# Designing a minibinder against a Chitinophagaceae nitrogen fixation protein

The target, a nitrogen fixation protein from Chitinophagaceae, or possibly one domain of it: MEAPRSLCPSAPLYQGSRLLGIANEAGEVDILAQPLELNEGFVAAAQVGSPVGQRFRFVNKCVKSACQQWDGASQSCSVIKTVLDKIESTFWKEELVACGIRSSCRWYGQEGANACKVCPLVKYQY

The starting binder, 66 residues long: DFEYYFKNFDGYYKYEEYDYDEDDDYYALFQFYFKFGDNYFVLVIYEEDGKPFAELYIFDEEEFEQ

Folding the sequences together gives this model.
Amino acid sequence: MEAPRSLCPSAPLYQGSRLLGIANEAGEVDILAQPLELNEGFVAAAQVGSPVGQRFRFVNKCVKSACQQWDGASQSCSVIKTVLDKIESTFWKEELVACGIRSSCRWYGQEGANACKVCPLVKYQY
Amino acid sequence: DFEYYFKNFDGYYKYEEYDYDEDDDYYALFQFYFKFGDNYFVLVIYEEDGKPFAELYIFDEEEFEQ
């Protein structure tokens, strides 16, 4: 079990990244209930076609101030705050997706359940 | 038990699950097919030492539309 707020649910694909979701044709992300570890075959195949961040969602460590999306003034991730502000609440999911990283998720730790209601709507974050 | 991983999914995607008999050497292989852009993919989930891994393959349009 990792510490609270230690995981970014929209990380780039690099060492230690796990698959968290798959983009669908509706422009949303289908979230796996548990992340999957990746092998080298995944990484190689993912280089074909569109940019990988447009097709998949990955989880990896939250690097806080090393992340370009980090808000130093509030000491928090700006991505989830922006998404909650910009997506009208009538579009939010009514229920939380099943998600095995929730207790360690940066977005959930910051914004609570509302983060999870918009998480599938965030298609491209790193 | 891999079906739980896809609990939140619905819609267009296809998947298969494999299993052998109960000899404790069996290995579950779960396949999830999807299309994204002009490319066709299969996500293969396998188990090694009790731990699931994902592997991704590109396949042609004929296999996808079966």

The site on the target includes strand residues Leu19, Ile22, Asp30 and Phe56, a loop from Leu32 to Asn39, helical residues Gly41, Phe42, Ala45, Ala46, Gln54 and Arg55, and further loop residues such as Val48, Ser50 and Ala98. Every structure and binding outcome here is computed, not measured. Each mutant is compared with its parent, the best design up to that point.

1. What happens when binder Leu43 goes to Met, Phe53 to Ile and Glu55 to Gln? Prediction: The mutant is expected to be a stronger binder than the starting design, which the model cannot place reliably on the target. Met43, in the binder's third strand, rests against target Leu19, Ile22 and Phe42. In the fourth strand, Ile53 touches target Asn39, while Gln55 hydrogen-bonds to that residue and to the backbone of target Gly41. The substitutions arrive together, so none can take sole credit. All three are carried forward.

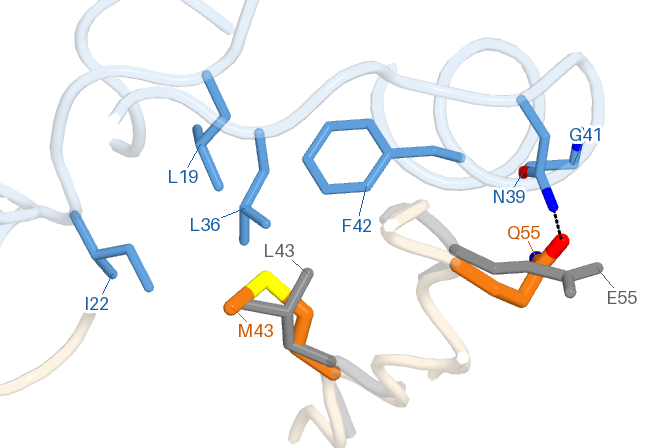
Leu43 to Met and Glu55 to Gln, with old side chains in gray, new ones in orange, and target residues including Leu19, Ile22, Asn39 and Phe42 in blue. In every panel, a dashed line is a polar contact in that particular model; the text goes by what most predictions agree on, which may be fewer bonds.

2. How does binder Phe41 to His fare? Prediction: It is expected to enhance affinity. The phenylalanine, in the third strand, simply lies against target Arg55, whereas histidine hydrogen-bonds to it. A ring nitrogen that can accept a hydrogen bond probably suits arginine better than a plain carbon ring does. Binder Lys7 also gains contact with target Ala33. His41 is kept.

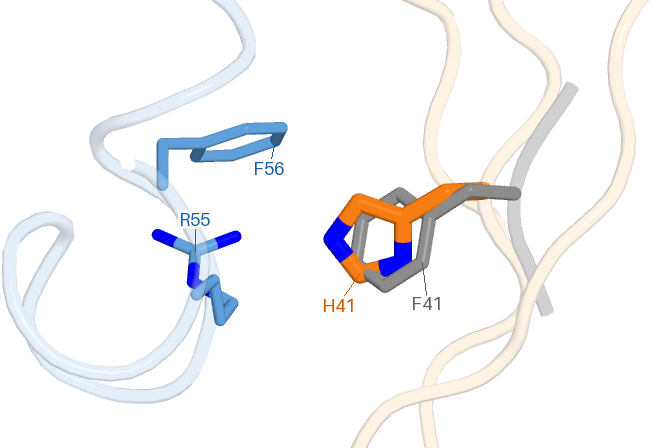
Phe41 to His, beside target Arg55 and Phe56.

3. What if the binder's fourth strand takes both Ile53 to Phe and Ile58 to Ala? Prediction: By the model, this mutant is far less likely to bind. In the parent, Ile53 meets target Glu37 and Asn39, and Ile58 meets target Val48. The mutant has no dependable placement, so its contacts cannot show which substitution is responsible. The parent stays.

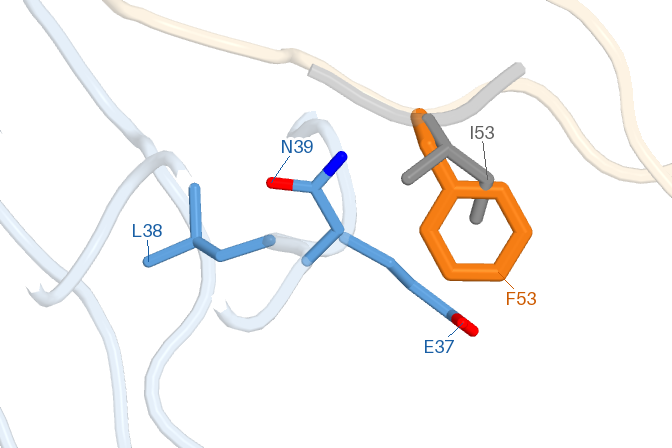
Ile53 to Phe, with target Glu37, Leu38 and Asn39.

4. What follows from binder Gln55 to Asn? Prediction: A stronger binder is expected. The shorter amide still lies against target Asn39 and Gly41, but trades its hydrogen bonds to them for one to the backbone of target Phe42. It may be better placed to meet the backbone at the start of this target helix. The gain comes even though binder Lys7 and Ile58 draw away from target Ala33 and Val48, respectively. This mutant becomes the parent.

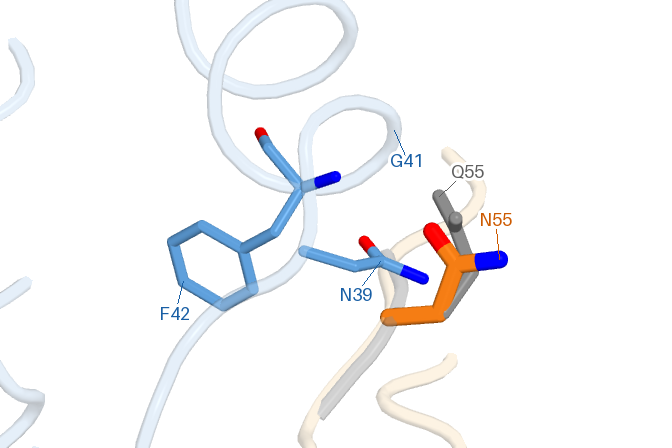
Gln55 to Asn, near target Asn39, Gly41 and Phe42.

5. What does binder Ile58 to Glu do? Prediction: It is expected to reduce affinity. Isoleucine only grazes target Ala45, Ala46, Val48 and Arg55. Glutamate settles against Val48, while binder Phe36 loses target Ser50. Putting a charge against a largely nonpolar patch plausibly costs more than the closer contact returns. Ile58 remains.

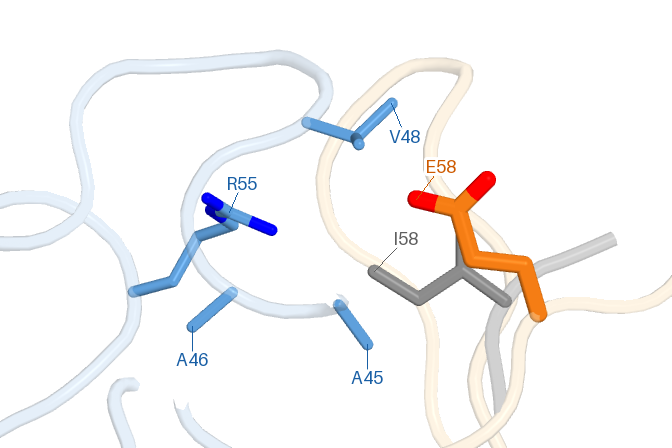
Ile58 to Glu, among target Ala45, Ala46, Val48 and Arg55.

6. How do binder Tyr5 to Phe, Asn55 to Ser and Leu56 to Met fare together? Prediction: The mutant is expected to be a weaker binder. Position 5, in the binder's first helix, and position 56, in its fourth strand, keep their partners. Ser55 hydrogen-bonds to target Asn39 but lacks asparagine's packing and its bond to the target Phe42 backbone. That loss is a possible cause, though it is not tested alone. None of these substitutions is kept.

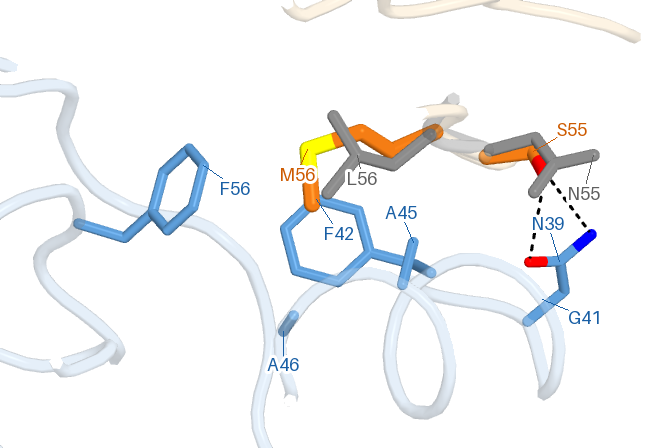
Leu56 to Met and Asn55 to Ser, with target Asn39, Gly41, Phe42, Ala45, Ala46 and Phe56.

7. What about binder Ile53 to Phe on its own? Prediction: It is expected to reduce affinity sharply. Isoleucine now lies along target Glu37, Leu38 and Asn39, of which phenylalanine retains only Glu37. The binder shifts on the target, and its Phe36 parts from target Ser50 and Gln54. The large, flat ring seems to fit this loop poorly, which may also explain mutant 3. Ile53 stays.

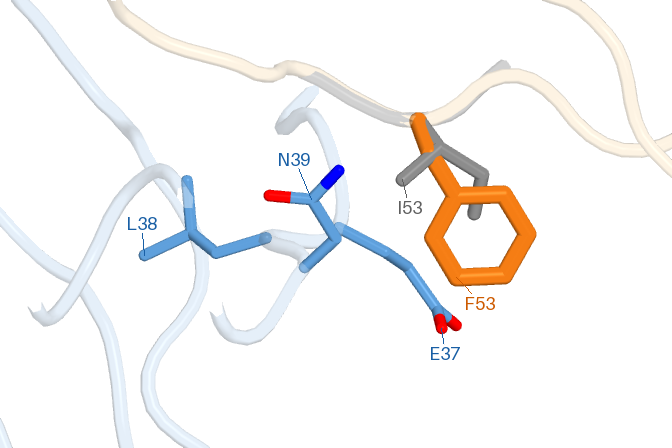
Ile53 to Phe, alongside target residues Glu37 through Asn39.

8. What happens when binder His41 goes back to Phe? Prediction: Binding becomes less likely, by the model. Histidine both touches and hydrogen-bonds to target Arg55, while phenylalanine merely brushes target Ala45, Val48 and Arg55. Binder Phe36 also loses target Ser50 and Gln54. Together with mutant 2, this suggests that the arginine favors a polar partner. The parent is retained.

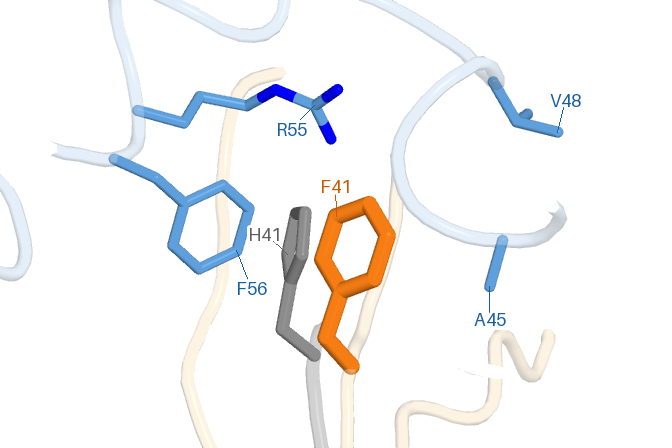
His41 to Phe, near target Ala45, Val48, Arg55 and Phe56.

9. What is the effect of Asn8 to Trp, in the loop after the binder's first helix? Prediction: A weaker binder is expected. Asparagine hydrogen-bonds to the backbone of target Ile31 and Ala98 and lies against target Val97 and Ala98. Tryptophan makes only glancing contact with target Asp30. The bulky ring apparently cannot replace the small amide's bonds, and gains elsewhere, such as binder Tyr12 meeting target Glu25, do not compensate. Asn8 stays.

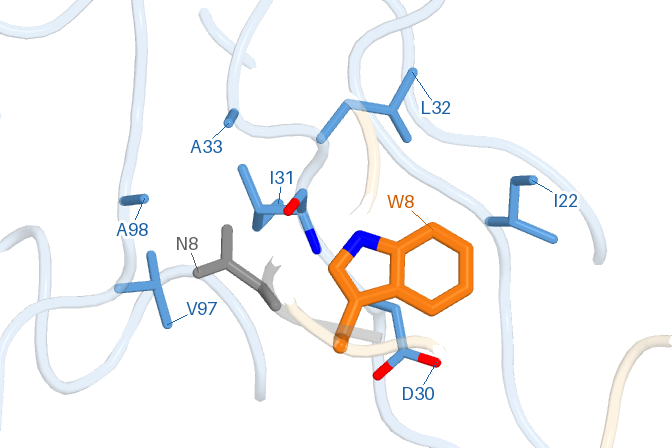
Asn8 to Trp, with target residues including Asp30, Ile31, Val97 and Ala98.

10. And Phe9 to Trp, in the same binder loop? Prediction: This substitution is expected to reduce affinity. Phenylalanine sits against target Ile22, Asp30 and Leu32, and tryptophan gives up Leu32. Other contacts rearrange, with binder Phe6 taking over from Ile45 at target Leu36. The smaller ring probably matches this surface better, and it remains in the parent.

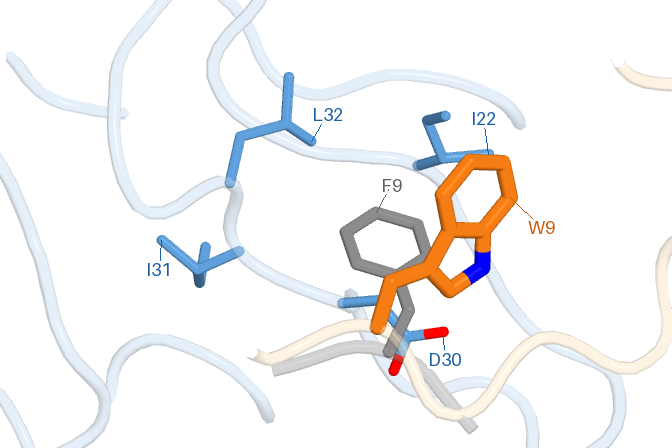
Phe9 to Trp, beside target Ile22, Asp30, Ile31 and Leu32.

11. What comes of combining binder Phe32 to Leu, His41 to Gly and Leu56 to Met? Prediction: The model finds this mutant less likely to bind. Binder position 32, in the second strand, still touches target Ile22, and Met56 keeps leucine's partners. Glycine has no side chain to bond with target Arg55, and binder Phe34 and Met43 both lose target Ile22. A cost for removing histidine would agree with mutants 2 and 8, but the other substitutions may contribute. The parent stands.

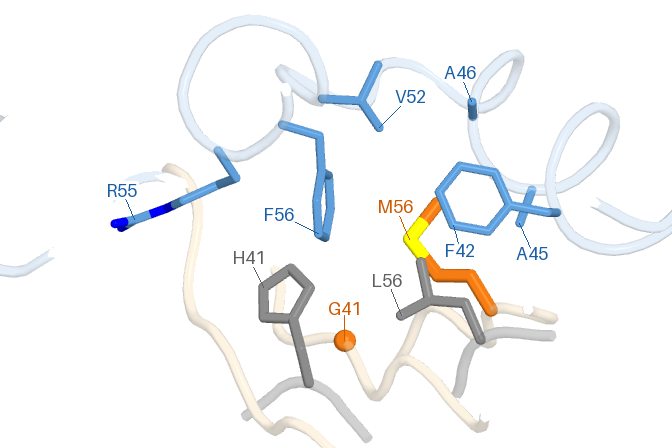
Leu56 to Met and His41 to Gly, with target residues including Phe42, Ala45, Arg55 and Phe56.

12. How does the binder respond to Asp10 to Lys with Ile58 to Leu? Prediction: The pair is expected to enhance affinity. Loop residue Asp10 has no lasting contact with the target, but in the mutant the backbones of Lys10 and Gly11 hydrogen-bond to target Asp30. Removing a negative charge may let the loop approach that acidic residue. Leu58 rests on target Val48, which isoleucine only skims, and brings no charge there as glutamate does. Either substitution could account for the gain, and both are carried forward.

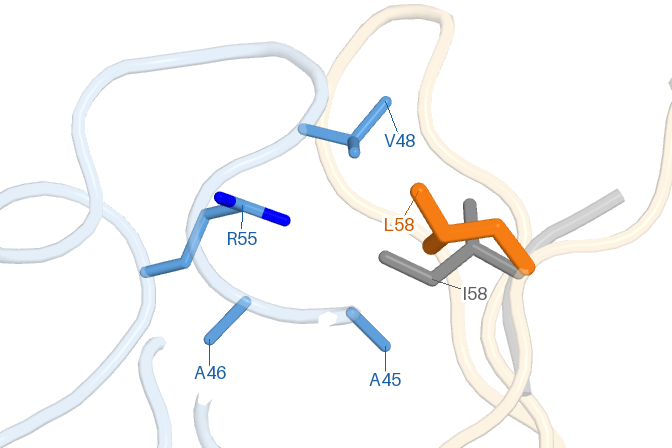
Ile58 to Leu, near target Ala45, Ala46, Val48 and Arg55.

13. What if binder Glu17 to Val accompanies Ile53 to Phe? Prediction: The mutant is expected to be a much weaker binder. Position 17, in the first strand, makes no consistent target contact in either form. Phe53 again loses target Leu38 and Asn39, and binder Met43 separates from target Phe42. Given mutant 7, Phe53 is the likely cause. Neither substitution is kept.

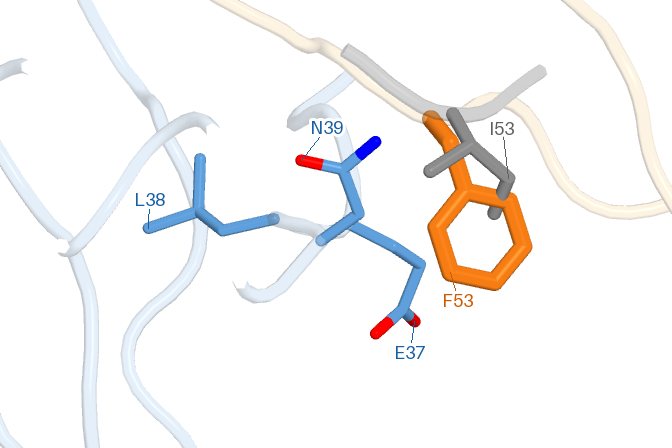
Ile53 to Phe, shown by target Glu37, Leu38 and Asn39.

14. What does binder Met43 to His bring? Prediction: A large reduction in affinity is expected. Methionine reaches target Leu19, Ile22 and Phe42, while histidine holds on to none of them. The bond from the binder's Lys10 backbone to target Asp30 also disappears. A rigid, polar ring is presumably a poor replacement for a flexible, nonpolar chain at this hydrophobic patch. Met43 stays.

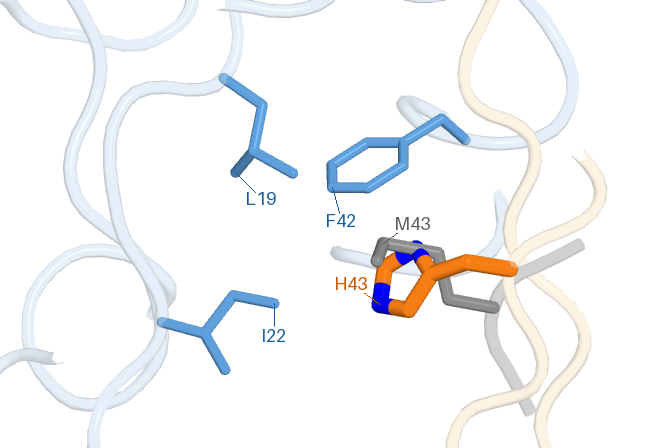
Met43 to His, with target Leu19, Ile22 and Phe42.

15. How does Phe34 to Tyr, in the binder's second strand, fare? Prediction: Binding is far less likely, by the model. Phenylalanine touches target Ile22 and Phe56, but tyrosine keeps only Ile22. The binder's own Asn39 also loses its contact with target Gly49 and its bond to the target Ser50 backbone. The added hydroxyl may be hard to accommodate among nonpolar neighbors. Phe34 is retained.

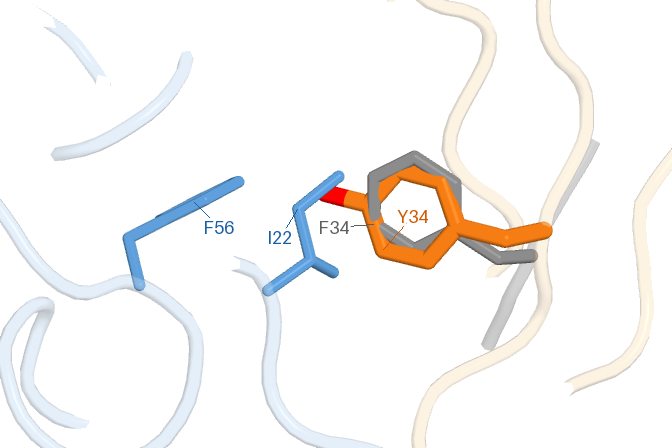
Phe34 to Tyr, beside target Ile22 and Phe56.

16. What happens with binder Ile53 to Met? Prediction: It is expected to reduce affinity greatly. Methionine keeps target Glu37 and Asn39 but, like phenylalanine, misses Leu38. Binder Tyr4, Phe6 and Lys10 lose contacts as well. Being hydrophobic seems insufficient here, and isoleucine's compact, branched shape probably matters. The parent is unchanged.

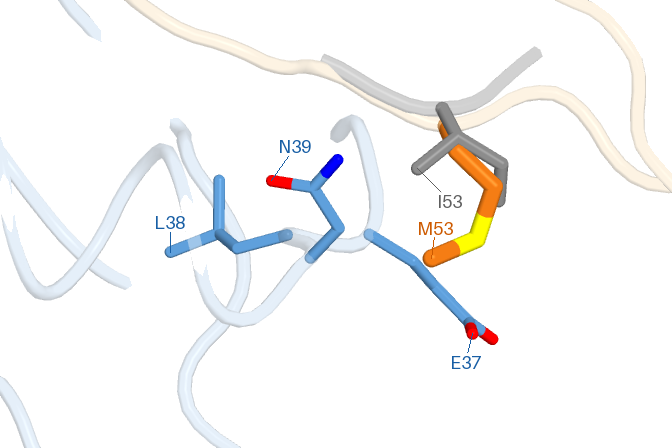
Ile53 to Met, alongside target Glu37, Leu38 and Asn39.

17. What results from binder Tyr5 to His together with Met43 to Ile? Prediction: This is expected to be a weaker binder. His5 preserves the backbone bond with target Ala33 but loses target Pro35. Ile43 keeps target Ile22 and Phe42 but loses Leu19, and the binder loop's bonds to target Asp30 vanish. Both new side chains may have too little reach, though their effects cannot be separated. Neither is adopted.

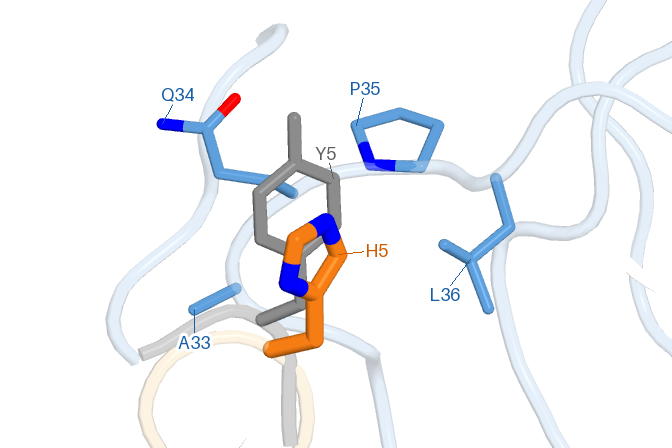
Tyr5 to His, near target Ala33, Gln34, Pro35 and Leu36.

18. What does Tyr46 to Trp do in the binder's third strand? Prediction: A much weaker binder is expected. Tyrosine hydrogen-bonds to target Asn39, which tryptophan scarcely reaches, and binder Lys10 and Gly11 lose their bonds to target Asp30. The missing hydroxyl probably matters, and the larger ring may also disturb how the binder sits. Tyr46 stays.

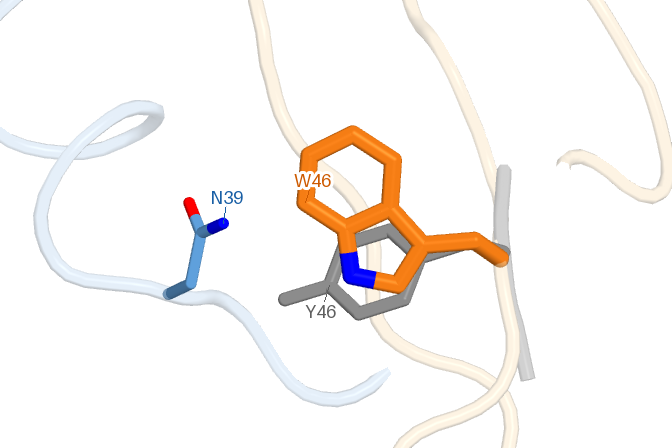
Tyr46 to Trp, beside target Asn39.

The best design overall is mutant 12: DFEYYFKNFKGYYKYEEYDYDEDDDYYALFQFYFKFGDNYHVMVIYEEDGKPIANLYLFDEEEFEQ

It differs from the start by Asp10 to Lys, Phe41 to His, Leu43 to Met, Phe53 to Ile, Glu55 to Asn and Ile58 to Leu. Its interface is predicted with confidence, and it is expected to be a far stronger binder than the starting design.

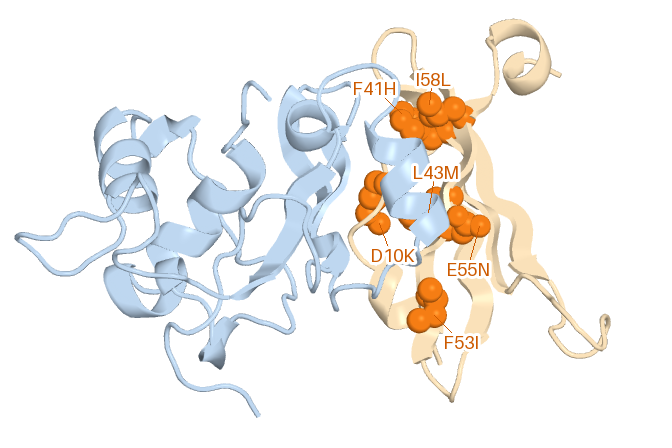
The whole final complex, with the target in pale blue, the binder in pale orange and the side chains that differ from the start as orange spheres.

What does this target want from a binder? The predictions favor a strand laid along target Glu37 to Asn39, held by backbone hydrogen bonds from binder Ala54 and a salt bridge from binder Lys51 to Glu37. In this part of the binder they favor branched Ile at 53, the short amide of Asn at 55, and Tyr at 46 to bond with target Asn39.

For the hydrophobic surface around target Leu19, Ile22, Phe42 and Phe56, the favored binder residues are nonpolar: flexible Met at 43 and Phe at 9 and 34, with Leu56 and Leu58 extending the contact toward target Val48. Polar binder groups are favored where they have partners: His41 with target Arg55, Asn8 with the target backbone, and the backbone at 10 and 11 with target Asp30. Lys10 and Leu58 are supported only as a pair.

The predictions weigh most heavily against Phe or Met at binder position 53, His at 43, Tyr at 34 and Trp at 46. They also disfavor Trp at 8 or 9, Phe at 41 and Glu at 58.